# Refining a nanobody against flagellar FliJ

The target was FliJ, a flagellar protein from Bacillota, and the binder was a nanobody (VHH) of 124 residues. All structures and binding outcomes here were predicted by computer, and none was measured in an assay.

Target sequence: MRRFKFNLNTALRVKQRIEQIREQQLMEARKALEIEKRELMVLKEKESDIKQAMERKLERKLKAAELMLYEAVMNTLKDRIVNQEVRVEQAREKSREAMESFLAARRERQAIEKLKEKKYAGYLVELNREEQKILDDIASLAYIRRGWEE

Starting nanobody: QVQLVESGGGLVQAGGSLRLSCAASRRISSFDTMAWFRQAPGKEREFVAKILVRADYATYGDSVKGRFTISRDKGKNTVYLQMDSLKPEDTAVYYCAAREQYSPDSPPETFDYWGQGTQVTVSS

Modelled complex:
Amino acid sequence: MRRFKFNLNTALRVKQRIEQIREQQLMEARKALEIEKRELMVLKEKESDIKQAMERKLERKLKAAELMLYEAVMNTLKDRIVNQEVRVEQAREKSREAMESFLAARRERQAIEKLKEKKYAGYLVELNREEQKILDDIASLAYIRRGWEE
Amino acid sequence: QVQLVESGGGLVQAGGSLRLSCAASRRISSFDTMAWFRQAPGKEREFVAKILVRADYATYGDSVKGRFTISRDKGKNTVYLQMDSLKPEDTAVYYCAAREQYSPDSPPETFDYWGQGTQVTVSS
Repeated sequence: MRRFKFNLNTALRVKQRIEQIREQQLMEARKALEIEKRELMVLKEKESDIKQAMERKLERKLKAAELMLYEAVMNTLKDRIVNQEVRVEQAREKSREAMESFLAARRERQAIEKLKEKKYAGYLVELNREEQKILDDIASLAYIRRGWEE
Repeated sequence: QVQLVESGGGLVQAGGSLRLSCAASRRISSFDTMAWFRQAPGKEREFVAKILVRADYATYGDSVKGRFTISRDKGKNTVYLQMDSLKPEDTAVYYCAAREQYSPDSPPETFDYWGQGTQVTVSS
């Protein structure tokens, strides 16, 4: 009985490993994106808190120095928020790129697996034909032997 | 409420250039994000470009990277899409979109306001 051979098994194992690496890279990129999103939300919460605190103080009239300090703090915070928004978008782009790389690796691995499935199906068809030929030969020998015993 | 009006579309030969404009009924600085989308007949709407208004930071769809540039005019209520090296595949109705408030947890291509669209046709 002939054994099934698939000459791309080493290539399949390499593609499987690459797919695993790309999957890990995608998971890391998604985690990095969530960290950047959290940092943005922290900055926006600080902005809201400072605005509310200043609104309460404005009801009581402020010195010019207090208003100038508030404006300086808010301008600094605004710049930090703008920078963090960019960092979120950069992390989002990296996550998208990692997803595309993972899906490409998955497609390459799937293509080799599909080829292996086709080759195995053909092997089973050929194996069945060889088995049927053996059974036919046995029947033919039995018929010839019966004819001689006369 | 908020109205977005696209202009600058038309017929152009492959390899040519066009500049689309999107005029908003409010200052661009009142929006978090402005974007361009396009839709060809029988196809789904496709992301083209967006700009984070405060950061002046642009991102692009893969099919247009290196050919299209989104920008805005600080002194106006207008966002632009400069389209260079146009291909017949760029033929579509182009829509302007705006989002008032950025949310990192919202789907990234969710927009609050949309324009009526302007036709761009690129001939061979």

Residues are numbered sequentially along each chain, not by an antibody scheme.

The starting design lay against a helical, highly charged face of FliJ. From CDR2, K50 formed a salt bridge with target E89, while L52, R54 and Y57 rested along the stretch from target V82 to E89. From CDR3, Y102 touched target L40 and V88, P104 met K37 and M41, and P108 leaned on R92. Framework residues D62 and K65 paired with target R96 and E93, respectively.

Every substitution below was in the nanobody, and each mutant was built from and compared with the best design so far.

## P104D

P104 in CDR3 lay against target K37 and M41, with a backbone hydrogen bond to K37. Replacing it with aspartate was predicted to leave binding about the same. D104 only grazed K37, and binder Y102 lost a backbone hydrogen bond to target K44. The proline's contacts therefore seemed dispensable, but with nothing gained, the starting design was kept.

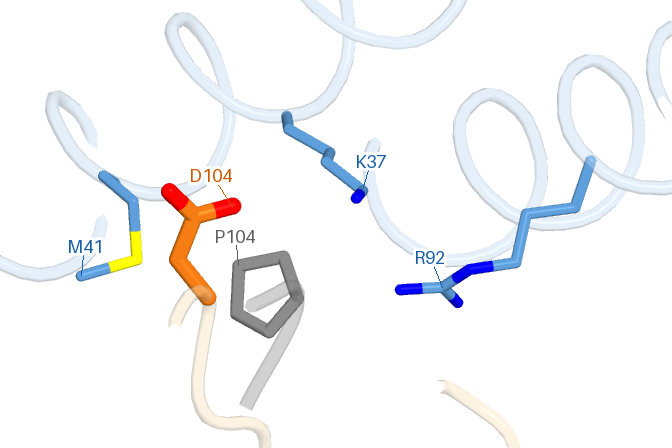
P104D beside target K37, M41 and R92, with the old side chain in gray, the new one in orange and target residues in blue. Dashes in these pictures mark polar contacts in a single prediction; some don't hold up in repeat predictions, and the text doesn't count them.

## L52I+R54Y

In CDR2, L52 touched target E85 and E89, and R54 touched V82. The double mutant was predicted to bind far worse, and no reliable bound structure emerged. Losing a flexible, positive arginine near an acidic surface may have been costly, though this mutant alone could not separate the two substitutions.

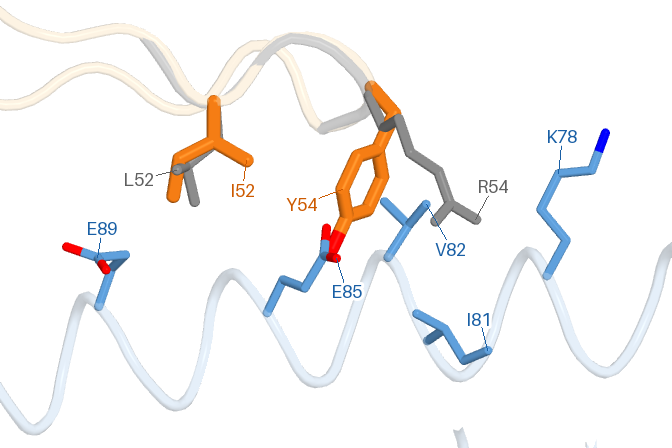
L52I+R54Y with target K78, V82, E85 and E89.

## Y57T+P104Y

Y57 in CDR2 covered target V86 and E89, while P104 sat against K37 and M41. Together, these substitutions were predicted to impair binding severely. The nanobody could not be placed with confidence. Threonine would cover much less surface than the tyrosine it replaced, and a tyrosine at 104 might crowd the helices, so either could have been responsible.

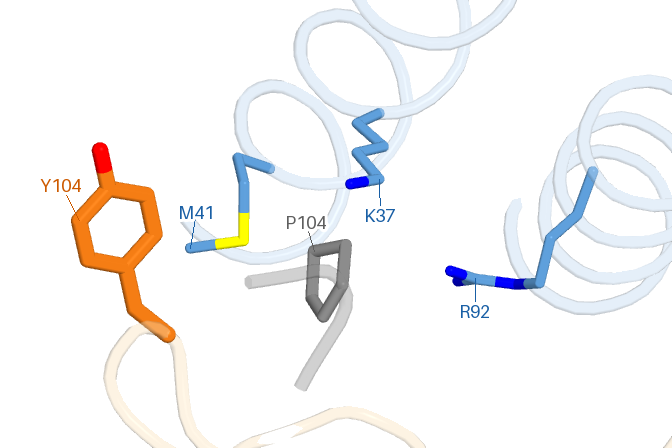
P104Y with target K37, M41 and R92.

## K50N+R54W

K50 formed a salt bridge with target E89, although it also lay near the like-charged R92, and R54 rested on V82. This mutant was predicted to bind much more weakly, with no dependable binding position. It removed positive charge at both sites and added a bulky ring, plausibly a poor exchange opposite a helix rich in acidic residues.

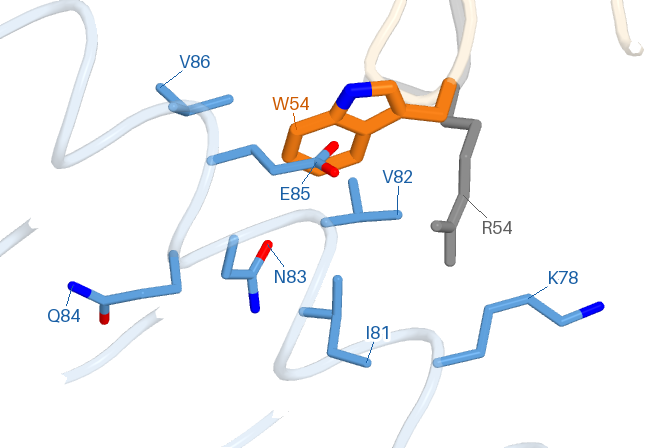
R54W with target K78, V82, E85 and V86.

## P104L+P107S

Of these CDR3 prolines, P104 contacted target K37 and M41, whereas P107 had no consistent contact with FliJ. The pair was predicted to improve binding and became the best design so far.

L104 nestled against target L33, K37, V88 and R92, and its backbone hydrogen-bonded to R92. Binder Y102 gained contact with target E85 but lost its hydrogen bonds to K44 and R92. Leucine probably suited this patch because the long stems of lysine and arginine, like leucine and valine, offer nonpolar surface. S107 made no lasting contact, but removing a proline can alter a loop's shape, so the gain could not be assigned to leucine alone.

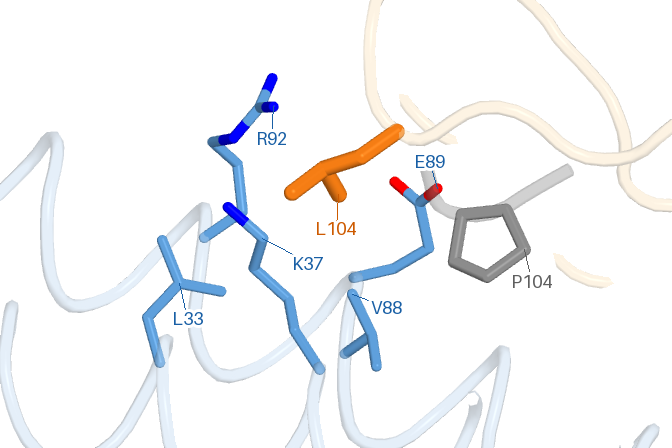
P104L with target L33, K37, V88 and R92.

## L104F

The newly installed L104 touched target L33, K37, V88 and R92. Phenylalanine in its place was predicted to be very harmful, leaving no convincing complex. Both residues are hydrophobic, so the likelier problem was shape: a broad, rigid benzene ring may not have fitted where leucine did.

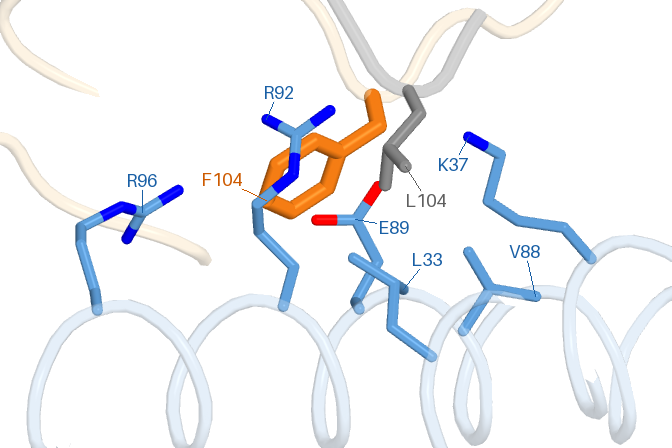
L104F with target L33, K37, V88 and R92.

## L52I

In the best design so far, L52 rested on target E85. With isoleucine there, the nanobody was predicted to bind more tightly, and L52I was carried forward alongside P104L+P107S.

I52 still touched E85, while nearby R54 gained contact with target K78 and binder K50 came close to target R92. These changes did not clearly explain the gain, though isoleucine's branching near the backbone may have adjusted CDR2. The result also cast suspicion on R54Y in the earlier L52I+R54Y mutant, although CDR3 had changed since then.

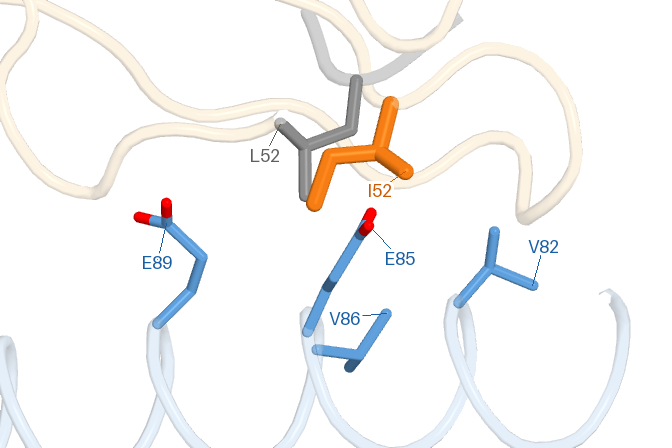
L52I with target V82, E85, V86 and E89.

## D32I

D32 in CDR1 sat near target E85, placing negative charges close together. Switching to isoleucine was predicted to make binding much worse. I32 scarcely reached E85, and binder Y102 no longer lay against target E89. The aspartate may have helped to position the neighboring loops, a reminder that removing an apparent repulsion can cost more than it saves.

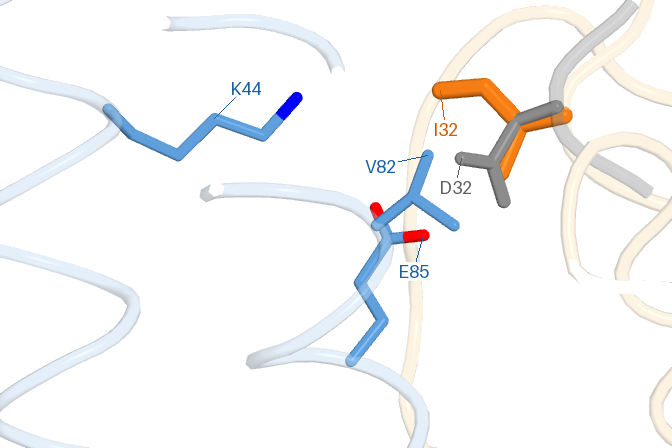
D32I with target K44, V82 and E85.

## Y102I

Y102 in CDR3 lay across target L40, E85 and E89 and hydrogen-bonded to E89. Isoleucine here was predicted to weaken binding greatly. I102 kept L40 and E85 and made a backbone hydrogen bond to target K44, but lost E89 altogether. Binder L104 also traded target V88 for L40. A short aliphatic side chain apparently could not replace tyrosine's combination of reach, flat surface and hydroxyl group.

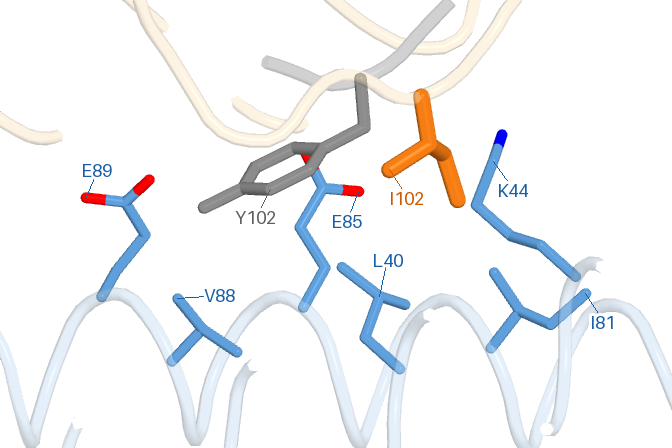
Y102I with target L40, K44, E85 and E89.

## K50L+Y102L

Both original residues engaged target E89, K50 through a salt bridge and Y102 through a hydrogen bond, and Y102 also touched L40 and E85. The mutant was predicted to bind far more weakly and had no well-defined placement. Leucine can supply neither polar interaction, which probably left E89 short of partners, though each substitution's share was unknown.

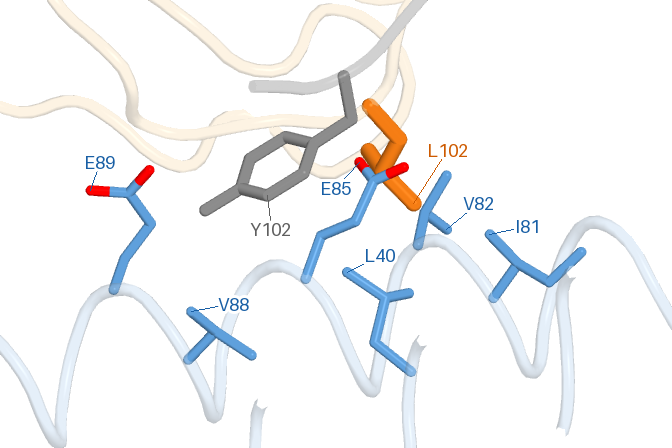
Y102L with target L40, E85, V88 and E89.

## L104A

By this stage, L104 sat against target V88 and R92, with its backbone hydrogen-bonded to R92. Trimming it to alanine was predicted to impair binding sharply, and no trustworthy complex was obtained. Alanine has the same backbone groups, so the loss suggested that this loop also needed a side chain long enough to lean on the target.

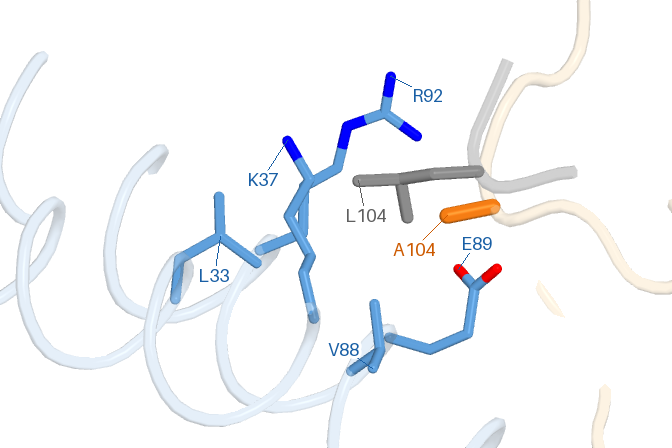
L104A with target K37, V88 and R92.

## T59Y+L104D

T59 in CDR2 only brushed target E89, while L104 contacted V88 and R92. The combination was predicted to be harmless but no better, and it was not kept.

Y59 hydrogen-bonded to target E93. D104 formed salt bridges with K37 and R92, which aspartate had not done in the starting design, and it retained the packing and backbone hydrogen bond with R92. Binder Y102 picked up target V88. Charge pairing may have stood in for leucine's nonpolar contact, although Y59 could also have compensated for a loss.

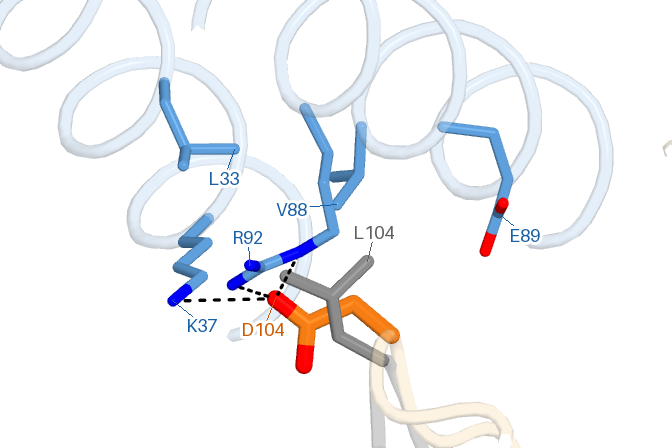
L104D with target K37, V88 and R92.

## I52N+L104W

I52 rested on target E85, and L104 on V88 and R92. Changing both was predicted to be strongly harmful, and the nanobody found no credible position on FliJ. Tryptophan is even larger than the phenylalanine tried at 104, so crowding was a reasonable guess, but the polar asparagine might also have unsettled CDR2.

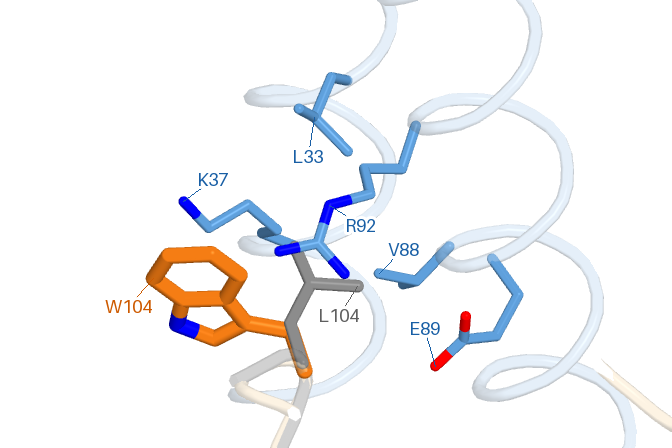
L104W with target L33, K37, V88 and R92.

## L104M

Here methionine alone replaced the leucine that lay against target V88 and R92. The mutant was predicted to bind about equally well, so leucine stayed. M104 touched target L33, K37, V88 and R92 and preserved the backbone hydrogen bond. Elsewhere, binder Y102 gained target V88 and binder Y57 lost target Q90. A flexible nonpolar chain of similar volume could presumably do leucine's job.

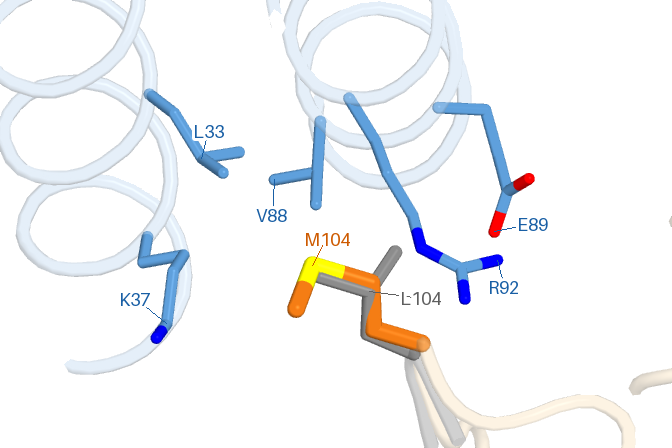
L104M with target L33, K37, V88 and R92.

## Y102K

Y102, which touched target L40, E85 and E89 and hydrogen-bonded to E89, was changed to lysine. This was predicted to make binding far worse, with no clear bound arrangement. Although lysine could in principle pair with either glutamate, it lacks a broad ring. As with isoleucine, the result pointed to a need for tyrosine's shape as well as its polar tip.

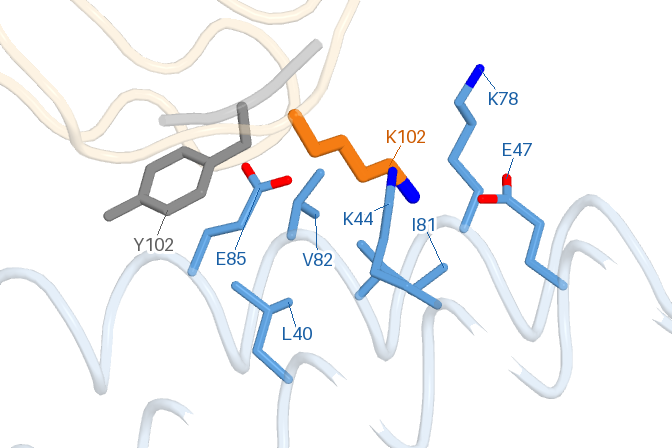
Y102K with target L40, K44 and E85.

## L104H

Histidine was placed at 104, where leucine contacted target V88 and R92. Binding was predicted to be essentially unchanged, and the substitution was not adopted. H104 lay against target K37 and R92 and kept the backbone hydrogen bond to R92, while binder Y102 took up contact with V88. Its smaller, polar ring seemed to fit where phenylalanine's had not.

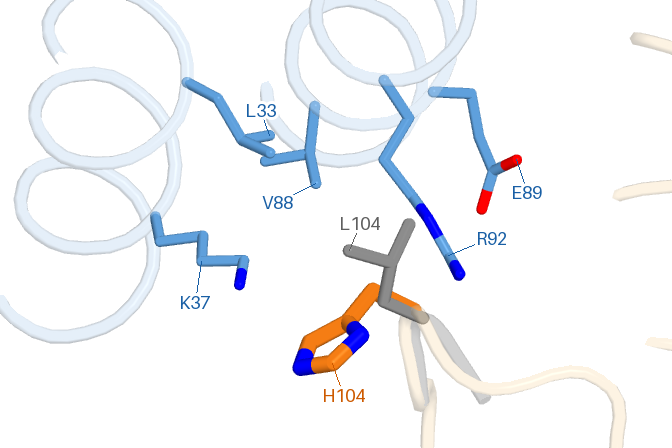
L104H with target K37, V88 and R92.

## The final design

The best design overall carried L52I+P104L+P107S. It was predicted to bind far better than the starting nanobody, with moderate confidence in the modelled interface.

Final nanobody: QVQLVESGGGLVQAGGSLRLSCAASRRISSFDTMAWFRQAPGKEREFVAKIIVRADYATYGDSVKGRFTISRDKGKNTVYLQMDSLKPEDTAVYYCAAREQYSLDSSPETFDYWGQGTQVTVSS

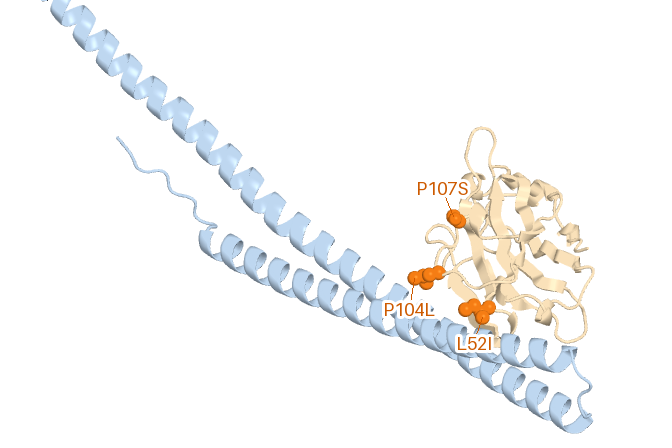
The whole final complex, with FliJ in pale blue, the nanobody in pale orange and the side chains that differ from the start as orange spheres.

## What FliJ wants from a binder

The predictions favored a binder that combines nonpolar packing with polar partners for the charged helix around target E85, E89 and R92. At the center, they favored tyrosine at binder position 102, spanning target L40, E85 and E89. Every mutant that replaced it was predicted to bind far worse.

At binder position 104, they favored a medium-sized side chain against target R92, with a backbone hydrogen bond to it. Leucine, introduced together with S107, was matched by methionine and histidine, and by aspartate when paired with Y59. Alanine appeared too small and phenylalanine too bulky. Tyrosine and tryptophan also fared badly, but were tried only alongside other substitutions.

In CDR2, isoleucine was preferred to leucine at 52. The predictions also supported keeping K50 opposite target E89, Y57 over V86, E89 and Q90, and R54, which in the final model touched K78 and V82, hydrogen-bonded to N75 and formed a salt bridge with D79. These binder residues were changed only in double mutants, so their individual importance was less certain. Around the edge, binder Q101, D62 and K65 met target K44, R96 and E93, respectively, but were never varied.

The predictions argued against large rings at 104, against stripping target E89 of its polar partners, and against making binder D32 hydrophobic merely because it lay near a like charge.